A phenylalanine near the target's N-terminus, met by both helices of the starting 69-residue minibinder, marked the site. The target was a DUF3644 domain-containing protein from Listeria monocytogenes. All structures and binding outcomes here were computed, and none was measured.

Target sequence: EGFSFFICNSWELMLKAKLINDKGENSIYFKDNPSRTVSLEYSIKEIFTNKHDPLRLNLEKIVELRNVSTHFITEDYEVIYTPLFQSCVFNYIEKMSMFHNIDVTEYIYSKFFYL

Starting binder: MSYSDQFEITLDILRKVAEKGTDNPEARRIFISFLIEMLEEIADMEEDEEIKKEQKEKVEELKKEFLGQ

A model of the two together, with the target as the first chain:
Amino acid sequence: EGFSFFICNSWELMLKAKLINDKGENSIYFKDNPSRTVSLEYSIKEIFTNKHDPLRLNLEKIVELRNVSTHFITEDYEVIYTPLFQSCVFNYIEKMSMFHNIDVTEYIYSKFFYL
Amino acid sequence: MSYSDQFEITLDILRKVAEKGTDNPEARRIFISFLIEMLEEIADMEEDEEIKKEQKEKVEELKKEFLGQ
Repeated sequence: EGFSFFICNSWELMLKAKLINDKGENSIYFKDNPSRTVSLEYSIKEIFTNKHDPLRLNLEKIVELRNVSTHFITEDYEVIYTPLFQSCVFNYIEKMSMFHNIDVTEYIYSKFFYL
Repeated sequence: MSYSDQFEITLDILRKVAEKGTDNPEARRIFISFLIEMLEEIADMEEDEEIKKEQKEKVEELKKEFLGQ
């Protein structure tokens, strides 16, 4: 629960910033409700347009796990899905570098892989 | 992963964005704004009251520095 929400929130903010870079500030706000911003799910599809892309599939599965976690997030789910989460973190680091020229490798790597 | 770990990771990301992250100043400003909100949400989840107090104080410092609050 905590980790899936944390990684999803981190991706959401990074992808919204990418949308702003590509399309301007108005791209993330709804026309009929400007107090709301686009969802993580929308942002994924806008940026990773190939629905068969392994990165997109990984991220969509992580979002699914977050969405079902409200009742039964246990440490067992996180252990079972550890490779999925590790790939998601590697992909996050790569895209922070590609999209935003930010290198988060050392600090994030040590926290995710040495617990 | 502890909420304290989540806070420190998010804070490190904020520092890097502020230094020279993304070239678009509009995107950078909004990204920082969202990261500060995320830090506040994480701090709200912290169970240790002394750590929570320290984290909320840090969030208020960031709001003053970056948001003029």

Each variant carried several binder swaps and was compared with its parent, the best design so far.

The first variant combined Ala27 to Tyr, Glu41 to Lys and Ile42 to Val, which hurt predicted binding. On helix 2, Ala27 had rested against target Ile20; the tyrosine instead reached Ala17 and Asn21 and hydrogen-bonded to His100. Binder Thr22 lost its hydrogen bonds to target Asn21 and His100, so the ring may have displaced that loop. Neither of the other new residues held a contact.

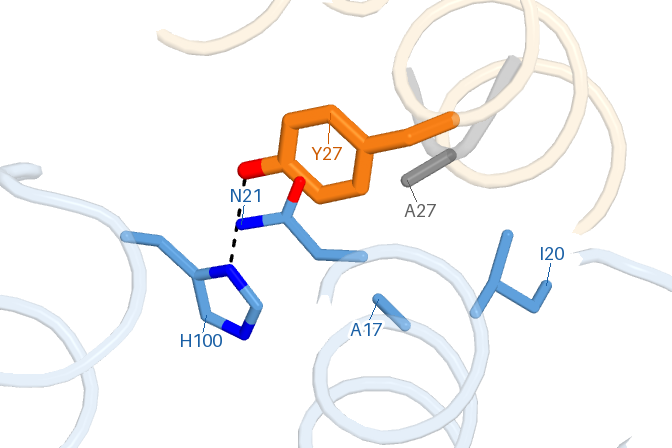
Ala27 to Tyr, with the old side chain gray, the new one orange, and target Ala17, Ile20, Asn21 and His100 blue. Dashes in these pictures mark polar contacts in a single prediction; the discussion ignores those that don't recur across predictions.

For Thr10 to Ile, Asp12 to Gln and Glu26 to Tyr, predicted affinity was lower than the parent's. Tyr26 replaced a like-charge pairing with target Glu25 by a hydrogen bond, Ile10 met target Phe6, and Gln12 stayed on target Tyr107. However, binder Glu8 and Ile9 came off Tyr107, and Ile9 also left target Ile108, which perhaps outweighed the gains.

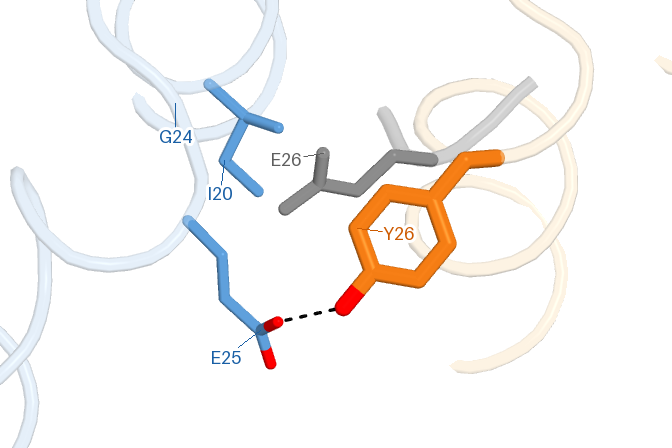
Glu26 to Tyr beside target Ile20, Gly24 and Glu25.

Upon swapping Glu8 to Gln, Glu26 to Phe and Phe31 to Leu, the modelled complex formed far less readily. No reliable pose emerged. Phe31 had spanned target Leu13, Met14, Ala17, Met96 and His100, a largely nonpolar patch that leucine might have underfilled.

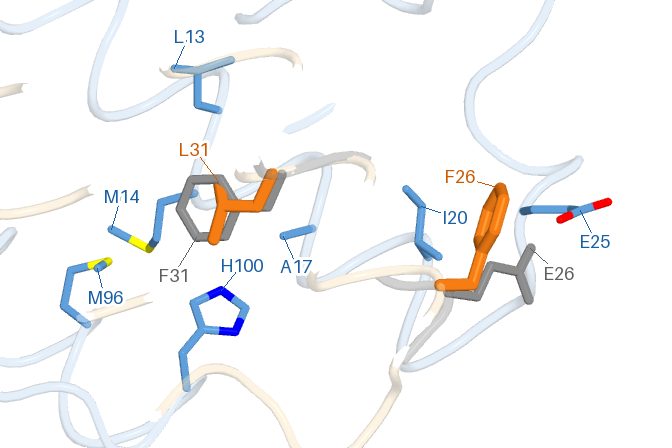
Phe31 to Leu and Glu26 to Phe with target Leu13, Met14, Glu25 and Met96.

With Thr22 to Ala, Phe31 to Tyr and Met38 to Gln, affinity was expected to increase. Tyr31 kept a ring on target Leu13, Met14 and Ala17 but left Met96 and His100, while Gln38 retained only Leu13. Ala22 gave up the threonine's contacts, and binder Lys20 gained a hydrogen bond to the target's His100 backbone. These contacts, mostly losses, did not readily explain the gain. This variant became the parent.

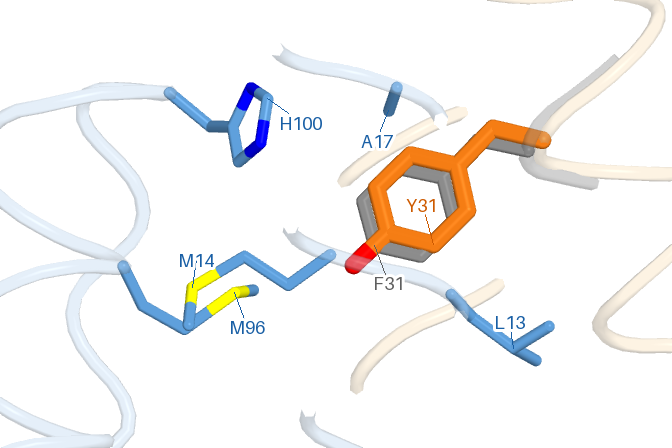
Phe31 to Tyr among target Leu13, Met14, Ala17, Met96 and His100.

Next came Met1 to Arg, Gln6 to Phe and Ile42 to Trp, which hurt computed binding. Met1 had nestled among target Phe3, Phe6, Lys111 and Phe112; arginine left them for a salt bridge with Glu1. Both new aromatic residues touched target Phe6, but apparently did not make up for the vacated hydrophobic cluster.

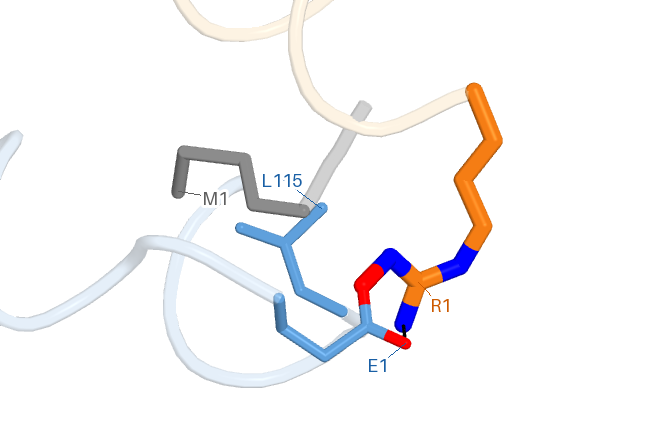
Met1 to Arg near target Glu1 and Leu115, with the old binder laid onto the new pose.

The variant with Tyr3 to His, Glu26 to Tyr and Ala27 to Gln had far lower predicted affinity than the parent. It could not be placed with confidence. Ala27, small and close against target Ile20, had now been enlarged in two losing variants, which suggested limited room there.

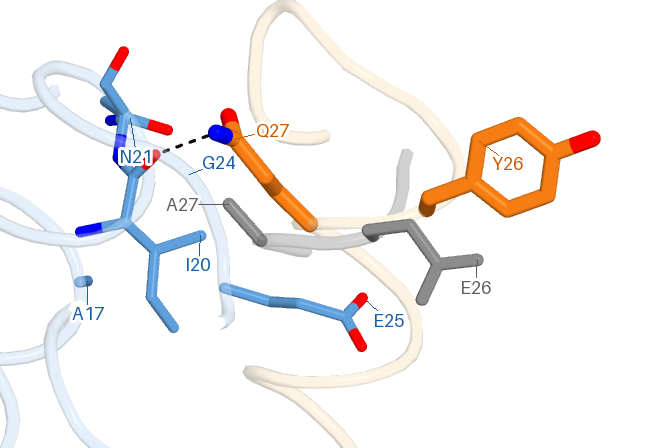
Ala27 to Gln and Glu26 to Tyr near target Ile20, Asn21 and Glu25.

After Tyr3 to Ser, Gln6 to Phe and Glu8 to Arg, the complex was predicted to form less readily. The parent's Glu8 had a salt bridge with target Lys111. Arginine hydrogen-bonded to target Tyr107 but put a positive charge beside that lysine, a plausible cost. The new phenylalanine covered target Gly2, Phe3 and Phe6, while binder Met1 lost its contact with Phe6. Ser3 made no lasting contact.

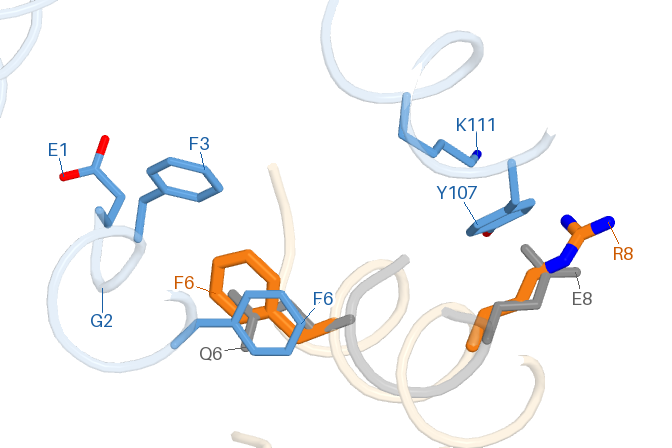
Gln6 to Phe and Glu8 to Arg with target Phe3, Phe6, Tyr107 and Lys111.

Given Tyr3 to Arg, Phe34 to Tyr and Gln38 to Asn, affinity was expected to fall sharply. Phe34 had lain against target Leu13, Lys16 and Ile28, where an added hydroxyl might have lacked a partner. Without a dependable pose, that remained a guess.

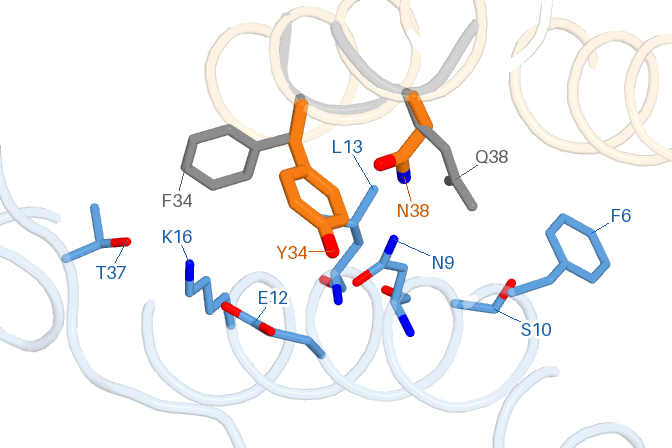
Phe34 to Tyr and Gln38 to Asn, laid onto the parent's pose, near target Asn9, Leu13 and Lys16.

The swaps Phe34 to Ser, Leu35 to Val and Gln38 to Arg badly hurt predicted binding. Serine only grazed target Leu13 and lost Lys16 and Ile28. Val35 stayed on Leu13, but Arg38 moved to target Asn9. The binder shifted, and its Met1 and Ile9 left target Lys111, as though helix 2 had lost an anchor that also positioned helix 1.

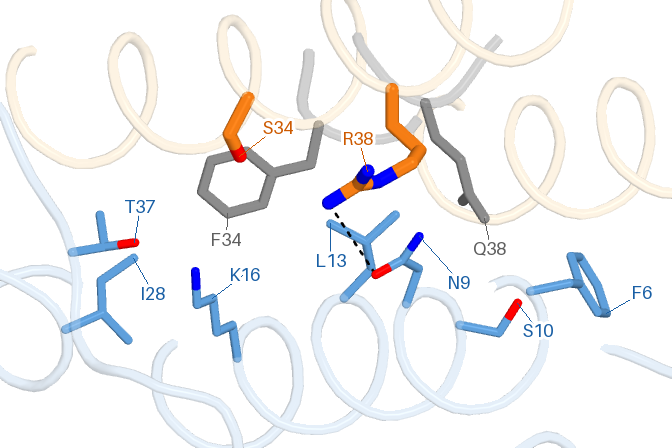
Gln38 to Arg and Phe34 to Ser with target Asn9, Leu13, Lys16 and Ile28.

For Met1 to Lys, Ser2 to Arg and Leu35 to Phe, computed affinity was far below the parent's. No trustworthy structure resulted. Lysine brought charge to a position that had faced the target's phenylalanines, and the ring at 35 may have crowded target Leu13.

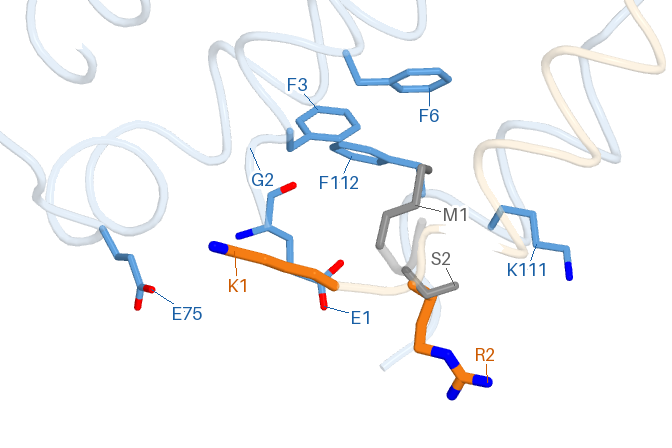
Met1 to Lys and Ser2 to Arg, laid onto the parent's pose, near target Glu1, Phe3, Phe6 and Phe112.

Upon swapping Asp5 to Thr, Ile13 to His and Phe34 to Val, the modelled complex formed much less readily. Its geometry was uncertain, and any of the swaps could have mattered. Threonine lacked the charge that had paired with target Lys111, histidine was more polar than the isoleucine on target Tyr92, and valine had far less reach than phenylalanine.

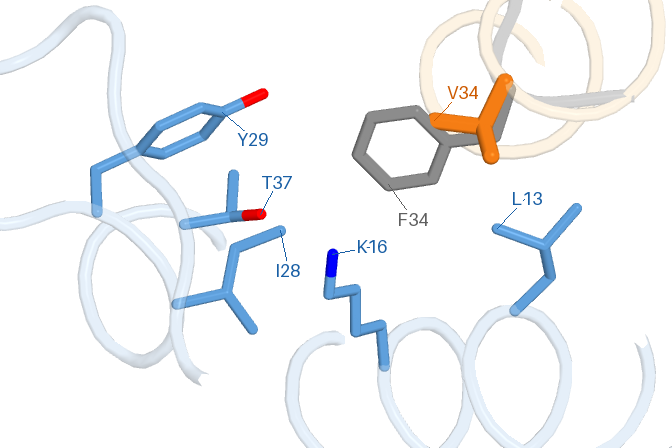
Phe34 to Val, laid onto the parent's pose, near target Leu13, Lys16 and Ile28.

With Met1 to Pro, Ile9 to Leu and Ile13 to Leu, affinity was expected to drop steeply. No convincing pose was found. In the parent, Met1 and Ile9 had shared target Phe6 and Lys111, and Ile13 had met target Tyr92. All three positions stayed nonpolar, so shape seemed to matter as well.

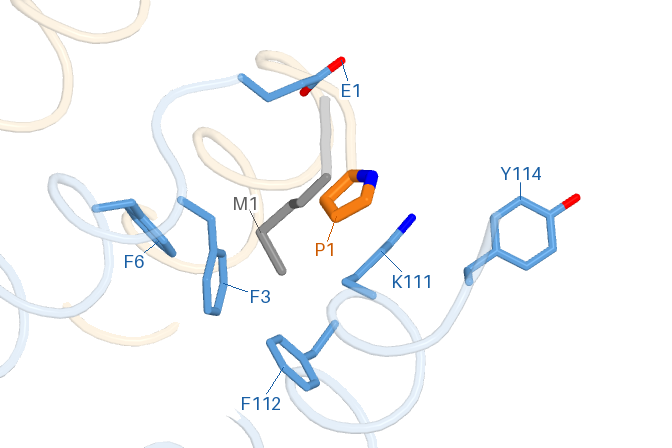
Met1 to Pro, laid onto the parent's pose, near target Phe3, Phe6, Lys111 and Phe112.

Then came Asp5 to Glu, Gln6 to Leu and Ile9 to Leu, which greatly weakened predicted binding. The binder's placement was unresolved. Glutamate kept the charge that had paired with target Lys111 but lengthened its reach, and both leucines changed the surface offered to target Phe6.

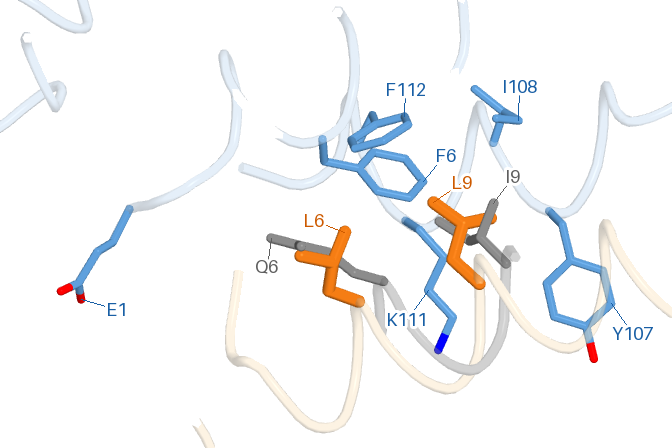
Ile9 to Leu and Gln6 to Leu with target Phe6, Ile108 and Lys111.

The variant with Ile9 to Leu, Asn24 to Ser and Leu35 to Met had much lower modelled affinity than the parent. It too lacked a credible pose, like both earlier variants with Leu9. Isoleucine, branched close to the backbone, may have fitted better between target Phe6, Ile108 and Lys111, although the swap was never tested alone.

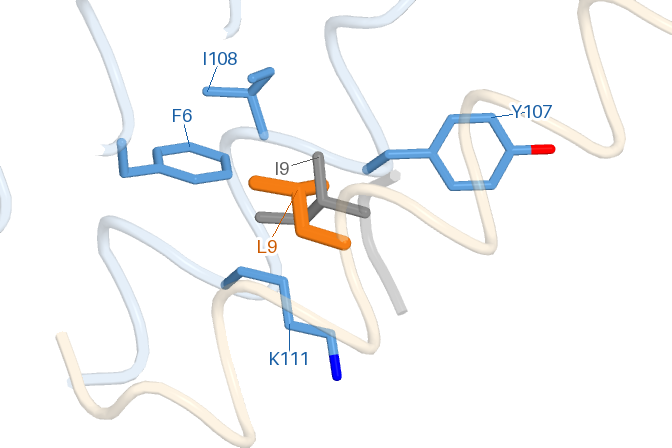
Ile9 to Leu among target Phe6, Tyr107, Ile108 and Lys111.

After Gln6 to Phe, Asn24 to Asp and Gln38 to Met, the complex was predicted to form less readily. Met38 regained target Phe6 and Asn9, and Asp24 held no contact. Binder Lys16 lost its hydrogen bond to the target's Asp103 backbone. The ring at position 6 again covered target Phe6 while binder Met1 came off it, so the two may have competed.

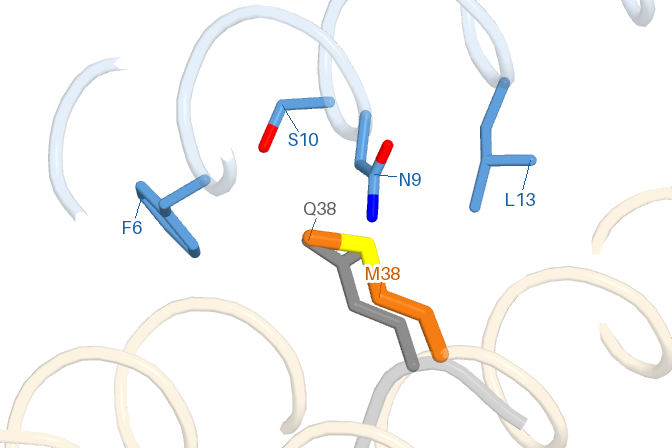
Gln38 to Met beside target Phe6, Asn9, Ser10 and Leu13.

Given Lys16 to Pro, Ile30 to Leu and Ile42 to Gln, affinity was expected to decrease. Leu30 kept the contacts with target Ile20 and Glu25. Proline still touched target Ile102 but lost the bond to Asp103 and probably strained helix 1. The polar Gln42 nearly let go of target Phe6.

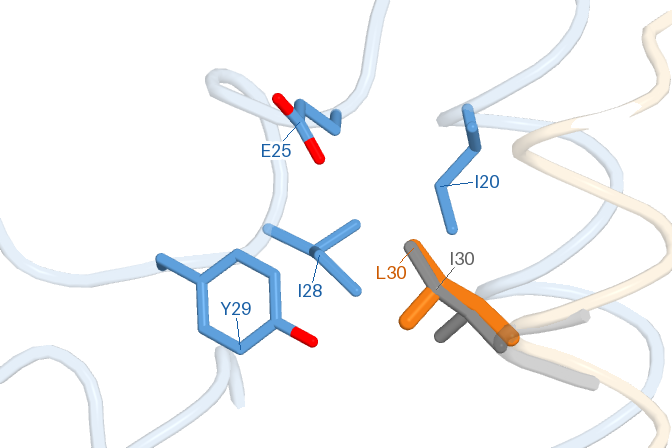
Ile30 to Leu beside target Ile20, Glu25, Ile28 and Tyr29.

The swaps Glu8 to Asp, Asn24 to Ser and Phe34 to Trp helped predicted binding. The broader ring of Trp34 kept target Leu13, Lys16 and Ile28 and added Ile20. Asp8 traded the salt bridge with target Lys111 for packing and a hydrogen bond with Tyr107. In the binder's loop, Ser24 hydrogen-bonded to target Asn21, and Asp23 to both Asn21 and His100, while Lys20 released His100. Wider nonpolar coverage and a better-attached loop could both have contributed. This variant became the parent.

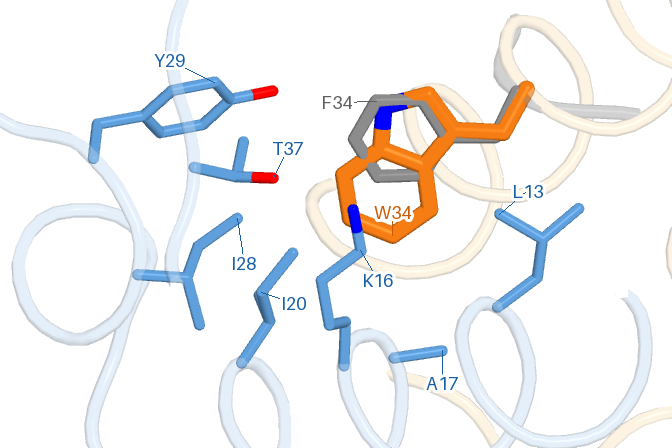
Phe34 to Trp among target Leu13, Lys16, Ile20 and Ile28.

For Gln6 to Lys, Gly21 to Glu and Asp23 to Glu, predicted affinity was far lower than the parent's. No firm pose was obtained. Gln6 had hydrogen-bonded to the target's Glu1 backbone and touched its Phe6. Removing a flexible glycine and lengthening Asp23 may also have upset the loop's bonds to target Asn21 and His100.

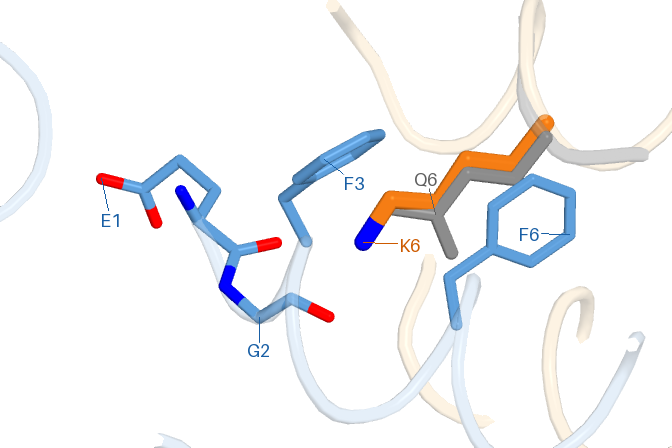
Gln6 to Lys, laid onto the parent's pose, near target Glu1, Gly2, Phe3 and Phe6.

The best design overall carried Glu8 to Asp, Thr22 to Ala, Asn24 to Ser, Phe31 to Tyr, Phe34 to Trp and Met38 to Gln. Its interface was confidently modelled, and it was predicted to bind far better than the start.

Final binder: MSYSDQFDITLDILRKVAEKGADSPEARRIYISWLIEQLEEIADMEEDEEIKKEQKEKVEELKKEFLGQ

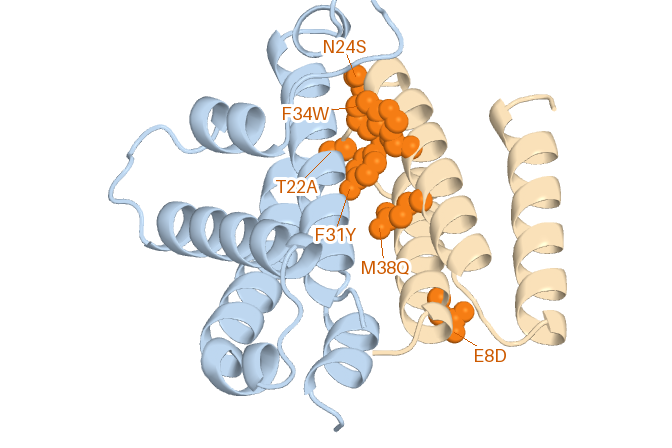
The final complex, with the target pale blue, the binder pale orange and side chains that differ from the start as orange spheres.

The predictions favored two hydrophobic anchors joined by a hydrogen-bonding loop, though no swap was tested alone. In one, binder Met1 and Ile9 filled the cluster around target Phe6 and Phe112, flanked by Gln6, with acidic Asp5 and Asp8 facing target Lys111 and Tyr107. Farther along, binder Ile13 met target Tyr92, and binder Lys16 reached the target's Asp103 backbone. In the other, the binder's aromatic Tyr31 and Trp34 covered the target helix from Leu13 to Ile20, supported by small Ala27 and aliphatic Ile30 and Leu35. Between them, short polar side chains at binder positions 23 and 24 engaged target Asn21 and His100.

The predictions disfavored variants with a positive charge or proline at binder position 1, phenylalanine at 6, arginine at 8, leucine at 9, proline within helix 1, an aromatic residue at 26 or a larger residue at 27. They also went against leucine at 31 and serine, valine or tyrosine at 34. New contacts seldom paid when established ones were lost in exchange.